# Reading binder mutations against MOZ60_01660

The starting design is a helical minibinder of 86 residues, set against the nucleoid-associated protein MOZ60_01660 from Erysipelotrichaceae.

Target: MDFNSILQQAQMMKDNLGKLSEELDERTYTGNNGGKDGVTVVINGRYEVQSVTIGEDLCDKDNREMLQDMILLAFNQASDKAREDREKSLDEATGGLNIPGM

Starting binder: SDDDDDDDEKKLKKMIKRAKRLIKRAMRTNSDDFEEIEEQLEELAEFAKKNPKVQAKGKKALIILVAALLEYEDKLKKKKKKKKKQ

Modelled complex:
Amino acid sequence: MDFNSILQQAQMMKDNLGKLSEELDERTYTGNNGGKDGVTVVINGRYEVQSVTIGEDLCDKDNREMLQDMILLAFNQASDKAREDREKSLDEATGGLNIPGM
Amino acid sequence: SDDDDDDDEKKLKKMIKRAKRLIKRAMRTNSDDFEEIEEQLEELAEFAKKNPKVQAKGKKALIILVAALLEYEDKLKKKKKKKKKQ
Repeated sequence: MDFNSILQQAQMMKDNLGKLSEELDERTYTGNNGGKDGVTVVINGRYEVQSVTIGEDLCDKDNREMLQDMILLAFNQASDKAREDREKSLDEATGGLNIPGM
Repeated sequence: SDDDDDDDEKKLKKMIKRAKRLIKRAMRTNSDDFEEIEEQLEELAEFAKKNPKVQAKGKKALIILVAALLEYEDKLKKKKKKKKKQ
């Protein structure tokens, strides 16, 4: 077993996983509750909200609690997608070894 | 024999698991002492070298574990750089 070859391959792996992580950070994920007249939340892989779209008819004080619930559900859906995509992408890249800190 | 092969694979898995645990502990404590990790990686490399049926799995695991350690070293370097600016 050649340690120089292992170190070179480890550096390549580190660089590739770093690039994948940066790409994942910039991917966007959309969550929706209530269809086109409801709430749509878009986040990136850093969980930073990019946009929130709220149907016009929801913008009424009588809908406050329903709107709060719809925003939570839309965000949680987007967040779940982001987490699942990151887990799958990194698992495929590492062959399932579950590397600490990556 | 087949029993020997199963034991080799189980031992390799234990060595990988221990290496992962040591790296995780170092990250949690911000340790810059890599002696125990390096010893475990050397043991893993020797085991894979001596046991051809797990050599490919051992090499792959070693590459990934060393990659994790290199990433952690970079993070420590960045932390030390930030402290110097204070």

The binder's third helix lies along the target's N-terminal helix, where binder D74 forms a salt bridge with target K14. Its second helix meets target F3, and its first rests against the target's C-terminal loop around P100. All structures and effects on binding described here come from computation rather than experiment.

## K24R, A45Y, I64V and V66I

Is this variant a downgrade from the starting design?

Prediction: No, an upgrade, and it becomes the current lead. In helix 2, binder A45 meets only target F3, whereas tyrosine covers target M1, F3 and I6 and hydrogen-bonds to the M1 backbone. In helix 3, V64 adds target M13 and I66 adds target L7, while R24 in helix 1 keeps target P100. Broader hydrophobic contact plausibly helps, though no single mutation can be credited.

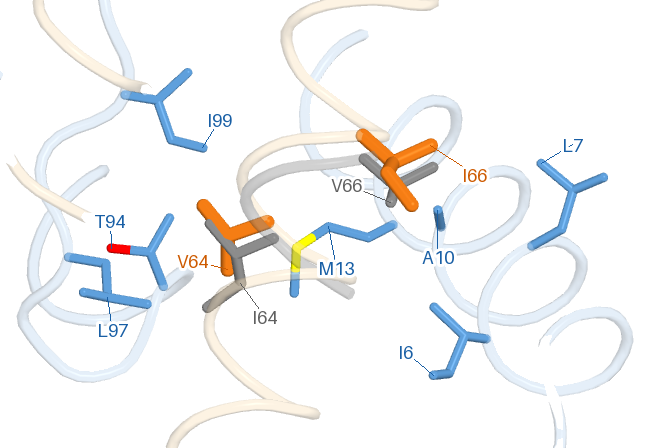
I64V and V66I near target L7, A10, M13 and L97, with old side chains gray, new ones orange and target residues blue. In every panel, a dashed line is a polar contact in that particular model; the description keeps to bonds found in a majority of the models.

## K84A

Would K84A make the binder better?

Prediction: Probably not; it looks unchanged. At the end of helix 3, neither lysine nor alanine makes lasting contact with the target. The current lead stays.

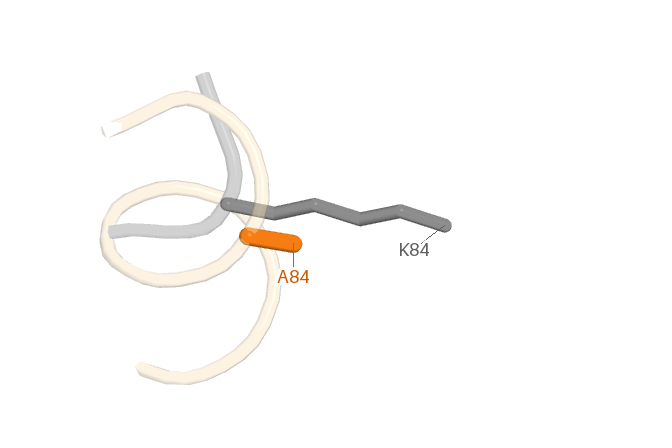
K84A, with no target residue close enough to draw.

## L62F and I63Q

Does this variant weaken or strengthen the association?

Prediction: It weakens it greatly, leaving no reliable placement on the target. In the current lead, both helix 3 residues touch target I6, and I63 also reaches target Q9 and M13. A bulky ring and a polar amide may fit this largely greasy surface poorly. Neither is kept.

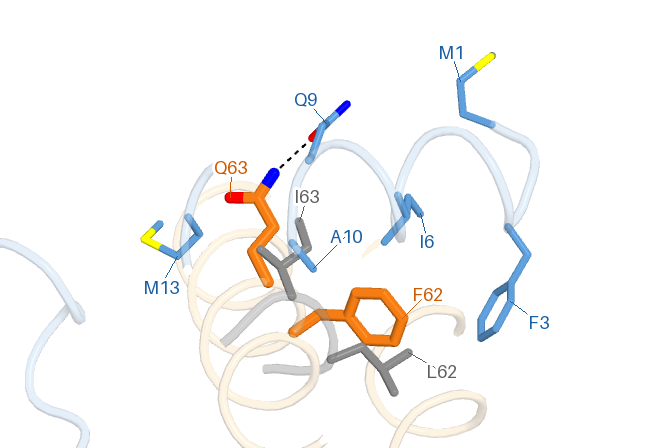
L62F and I63Q near target I6, Q9 and M13.

## R24H, A68M, L70V and E71G

With these mutations, would you call the binder stronger or weaker?

Prediction: Neither; it is comparable, so the current lead stays. Binder H24 loses target P100, M68 finds no lasting partner, and the shorter V70 keeps target K14 but gives up A10 and Q11. G71, like the glutamate, only grazes target K14. These contacts may be dispensable, or the effects may offset one another.

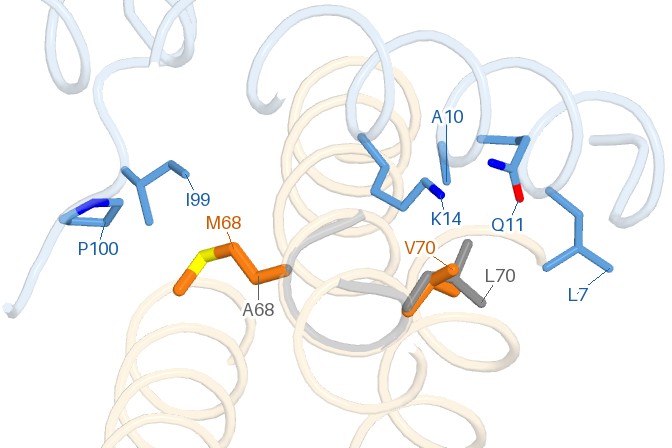
A68M and L70V near target A10, Q11, K14 and I99.

## V64S and A67Q

Which better describes this variant, stronger than the current lead or weaker?

Prediction: Much weaker, with no dependable bound arrangement, and it is dropped. Binder V64 sits among target M13, T94, L97 and I99, and A67 against target A10, M13 and K14. Serine would remove hydrophobic surface, and glutamine may crowd the target helix.

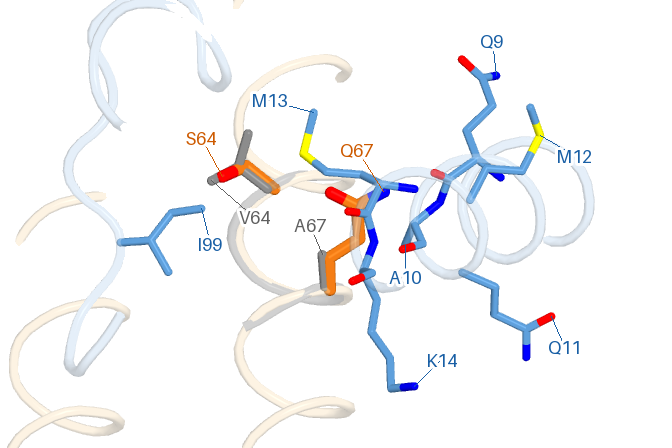
V64S and A67Q laid onto the earlier design's pose, near target A10, M13, K14 and I99.

## R24I and E71L

Should this variant count as a downgrade?

Prediction: No, an upgrade, and it becomes the current lead. Binder I24 adds target I99 to the arginine's contact with P100. Where E71 only brushes target K14, leucine rests against both K14 and L17. Nonpolar side chains seem to suit these patches, since even lysine offers a hydrocarbon stem.

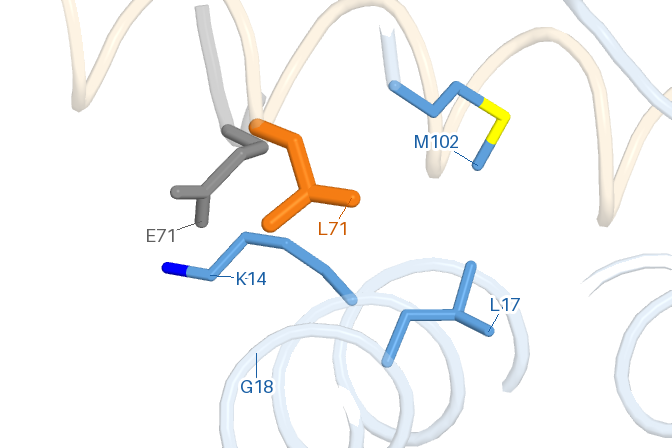
E71L near target K14, L17, G18 and M102.

## A67G

Would A67G improve the binder?

Prediction: Probably, yes, and it is carried forward. Binder A67 presses against target A10, M13 and K14, which glycine only skims. Binder L71 gains target G18 and K20 gains target L97, while D74 trades its salt bridge to target K14 for simple contact. Glycine usually destabilizes helices, but losing the methyl group may let these two settle together better.

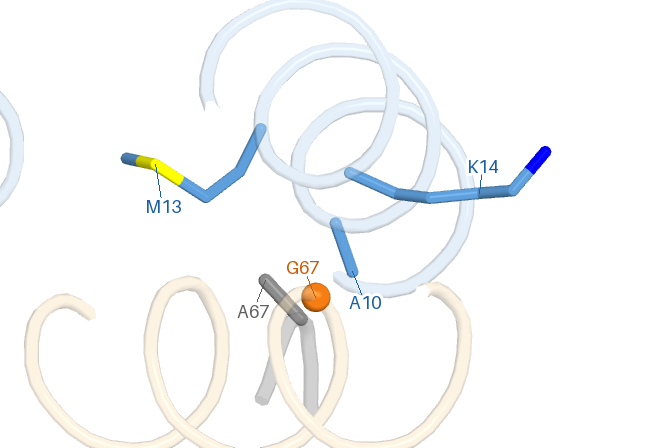
A67G facing target A10, M13 and K14.

## I23L and G67A

Does this pair weaken or strengthen the association?

Prediction: It weakens it greatly, and the current lead stays. Binder L23 meets target I99 more fully than isoleucine does, and A67 restores its contacts with target A10, M13 and K14. However, binder I16 and K20 lose target L97, and I24 loses target I99. This fits a preference for glycine at 67, though I23L may share the blame.

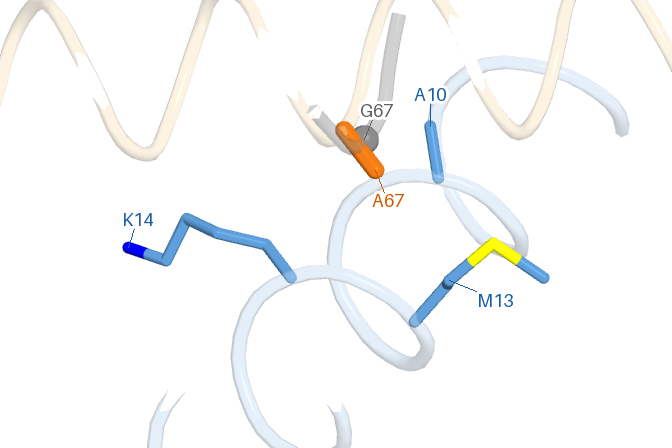
G67A facing target A10, M13 and K14.

## I16Y and L71Q

Would these mutations leave a stronger or weaker binder?

Prediction: Far weaker, so both are discarded. In helix 1, binder I16 rests on target L97, whereas tyrosine only brushes the loop. Q71 gives up target K14, L17 and G18 for M102. Either loss of hydrophobic contact could be responsible.

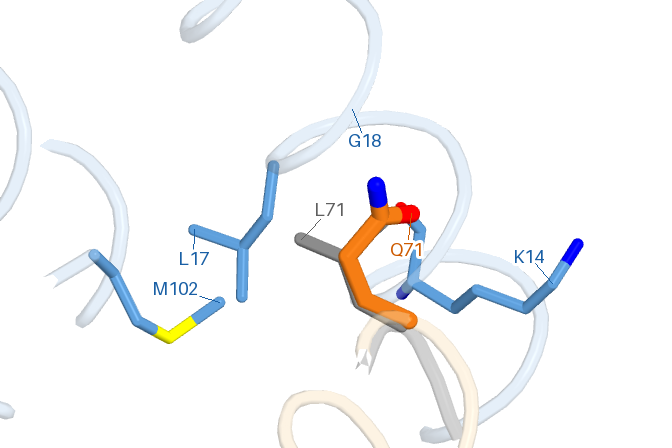
L71Q near target K14, L17, G18 and M102.

## K10R and D74E

Is this variant better described as stronger or weaker than the current lead?

Prediction: Neither; it binds equivalently and is not adopted. Binder position 10 stays off the interface. The longer E74 turns aspartate's contact with target K14 into a salt bridge, which may be worth little because water competes for both charges.

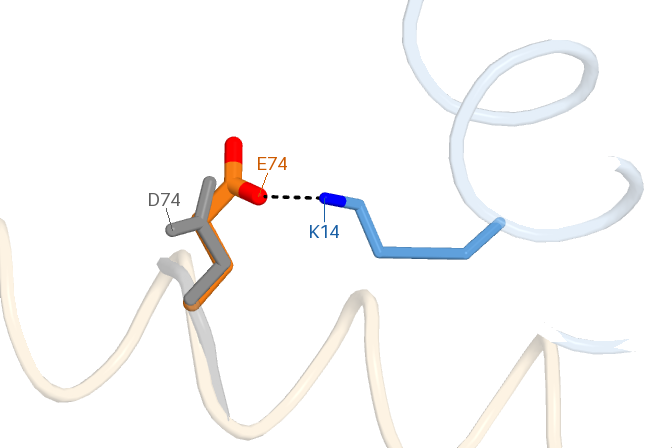
D74E beside target K14.

## K17R and I24R

Would this variant be a downgrade?

Prediction: No, essentially a lateral move, and the current lead stays. Binder position 17 has no lasting partner either way, and R24 keeps target P100 but loses I99. That tolerance suggests E71L supplies more of the earlier gain than R24I, though neither is tested alone.

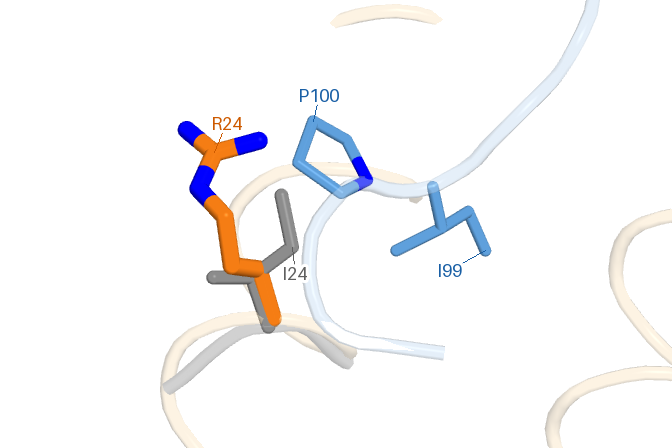
I24R near target I99 and P100.

## I23A, K49R, G67R and D74V

Would these mutations make the binder better?

Prediction: Probably not; it looks far worse, and none is kept. The binder sits differently. R67 leaves the target's N-terminal helix to form a salt bridge with target D91 and a hydrogen bond with T94. Binder V74 moves from target K14 to L17 and G18, R49 swings from target M1 toward G101 and M102, and A23 loses its light touch on target I99. Arginine may be too large for glycine's site, though it is not tested alone.

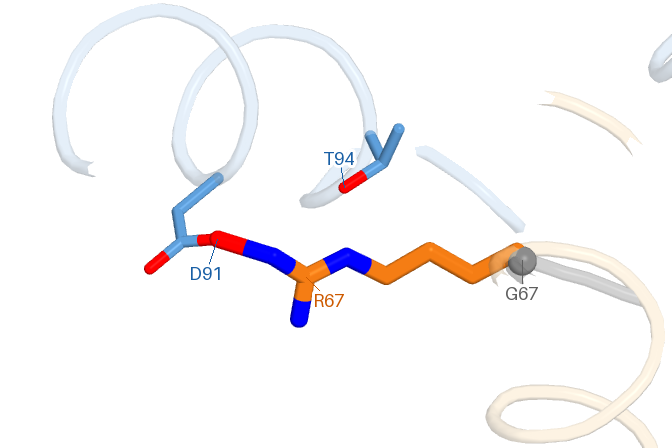
G67R near target D91 and T94, with the old binder laid onto the new pose.

## Q55I, K60R, L62F and I63M

Do these helix 3 mutations weaken or strengthen the association?

Prediction: They weaken it greatly and are dropped. Binder position 55 moves from target M1 to I6, and the backbone hydrogen bond from 60 shifts from target G95 to A93. F62 retains target I6, but M63 keeps only target Q9, losing I6 and M13. Binder Y45 also loses target M1. The fit around the target's N-terminus appears disturbed, with no one cause isolated.

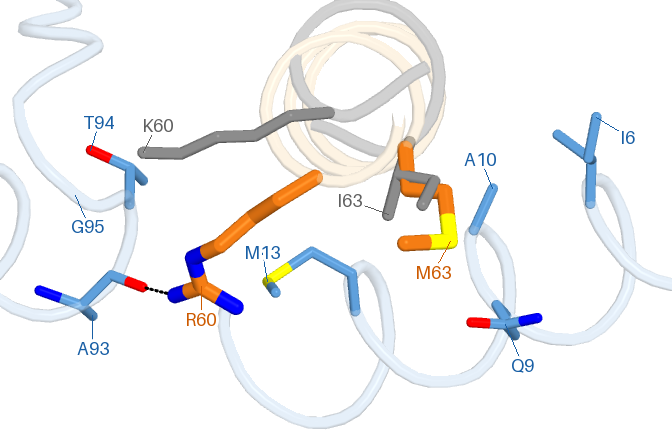
I63M and K60R near target I6, Q9, M13, A93 and G95.

## I16Y

With I16Y alone, is the binder stronger or weaker?

Prediction: Much weaker, so isoleucine stays. Tyrosine gives up target L97 and only grazes I99. The binder shifts, and K20 and Y45 lose their hydrogen bonds to the target backbone. The ring probably fits poorly beside the loop, and could by itself account for the earlier decline with L71Q.

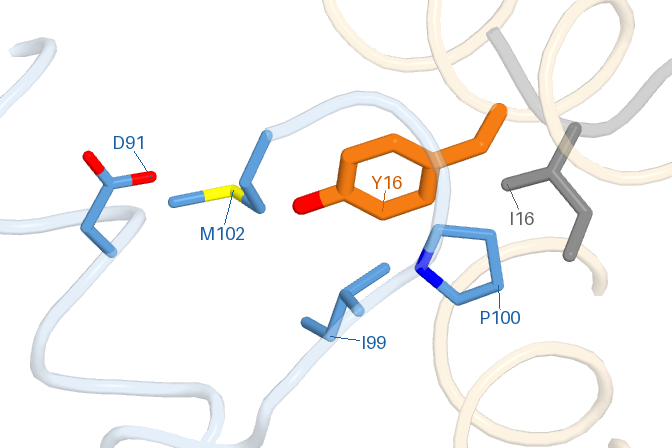
I16Y near target D91, I99, P100 and M102, with the old binder laid onto the new pose.

## A19I

Which describes A19I better, a stronger binder or a weaker one?

Prediction: Neither; it is equivalent and is not retained. This helix 1 position makes no lasting target contact with either side chain, so the added hydrophobic bulk apparently has nothing to meet.

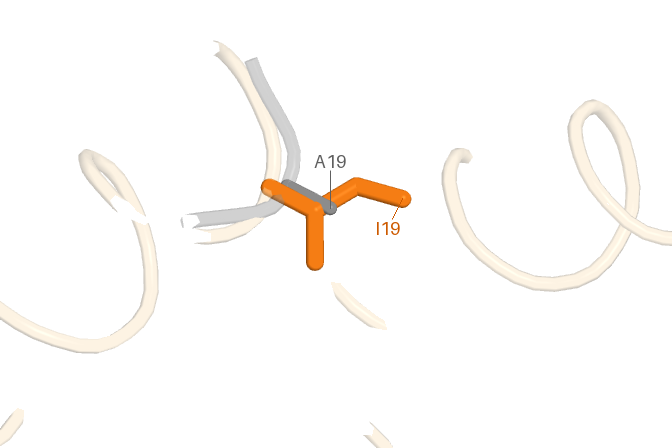
A19I, with no target residue near enough to show.

## K78A

Should K78A be considered a downgrade?

Prediction: No, a sideways step, and the current lead stays. Neither side chain at this helix 3 position holds on to the target, so the charge seems dispensable.

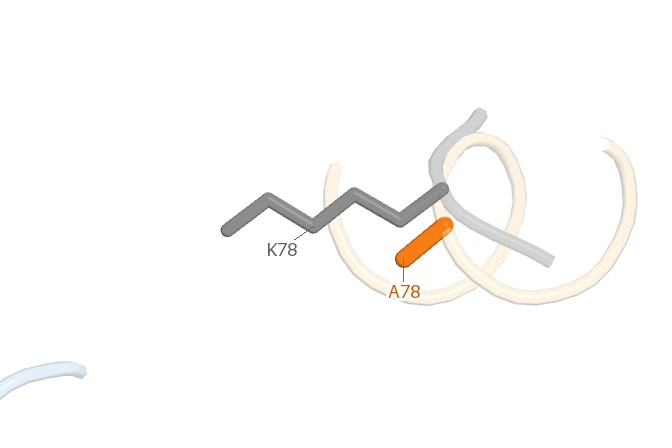
K78A, with no target residue within drawing range.

## K20F

Would K20F give a better binder?

Prediction: Probably not; it looks worse, and lysine stays. Binder K20 lies against target L97 and hydrogen-bonds to the backbone of target N98. Phenylalanine touches target N98, I99 and P100 but cannot make that bond, and binder I16 and I24 lose target L97 and I99 respectively. The ring may disturb how the loop lies.

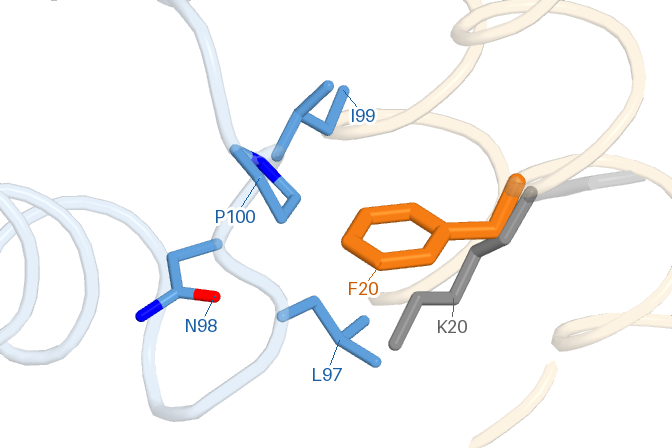
K20F beside target L97, N98, I99 and P100.

## What this target wants

The best design carries K24I, A45Y, I64V, V66I, A67G and E71L. It is predicted to bind far better than the start, through a confidently modelled interface.

Final binder: SDDDDDDDEKKLKKMIKRAKRLIIRAMRTNSDDFEEIEEQLEELYEFAKKNPKVQAKGKKALIVLIGALLLYEDKLKKKKKKKKKQ

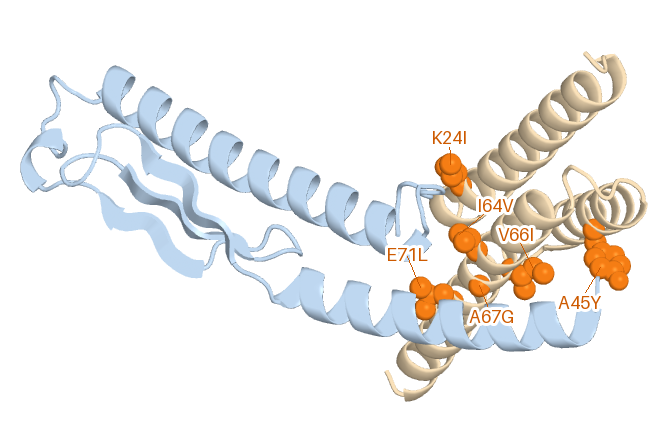
The final complex, with target pale blue, binder pale orange and side chains that differ from the start as orange spheres.

Along the target's N-terminal helix, the predictions favor aliphatic side chains at binder positions 62, 63, 66 and 71, with glycine at 67, the only improvement traced to a single mutation. Binder Y45, gained as part of a group, covers the target's first residues. For the C-terminal loop, they favor binder I16 and V64 against target L97, and K20, which can reach the loop's backbone. Binder position 24 accepts isoleucine or arginine.

The predictions argue against tyrosine at 16 and phenylalanine at 20 and, from combined mutations, against bulk at 67, phenylalanine at 62 and polar residues at 63 or 64. They show little reward for a salt bridge to target K14 or for changes away from the interface.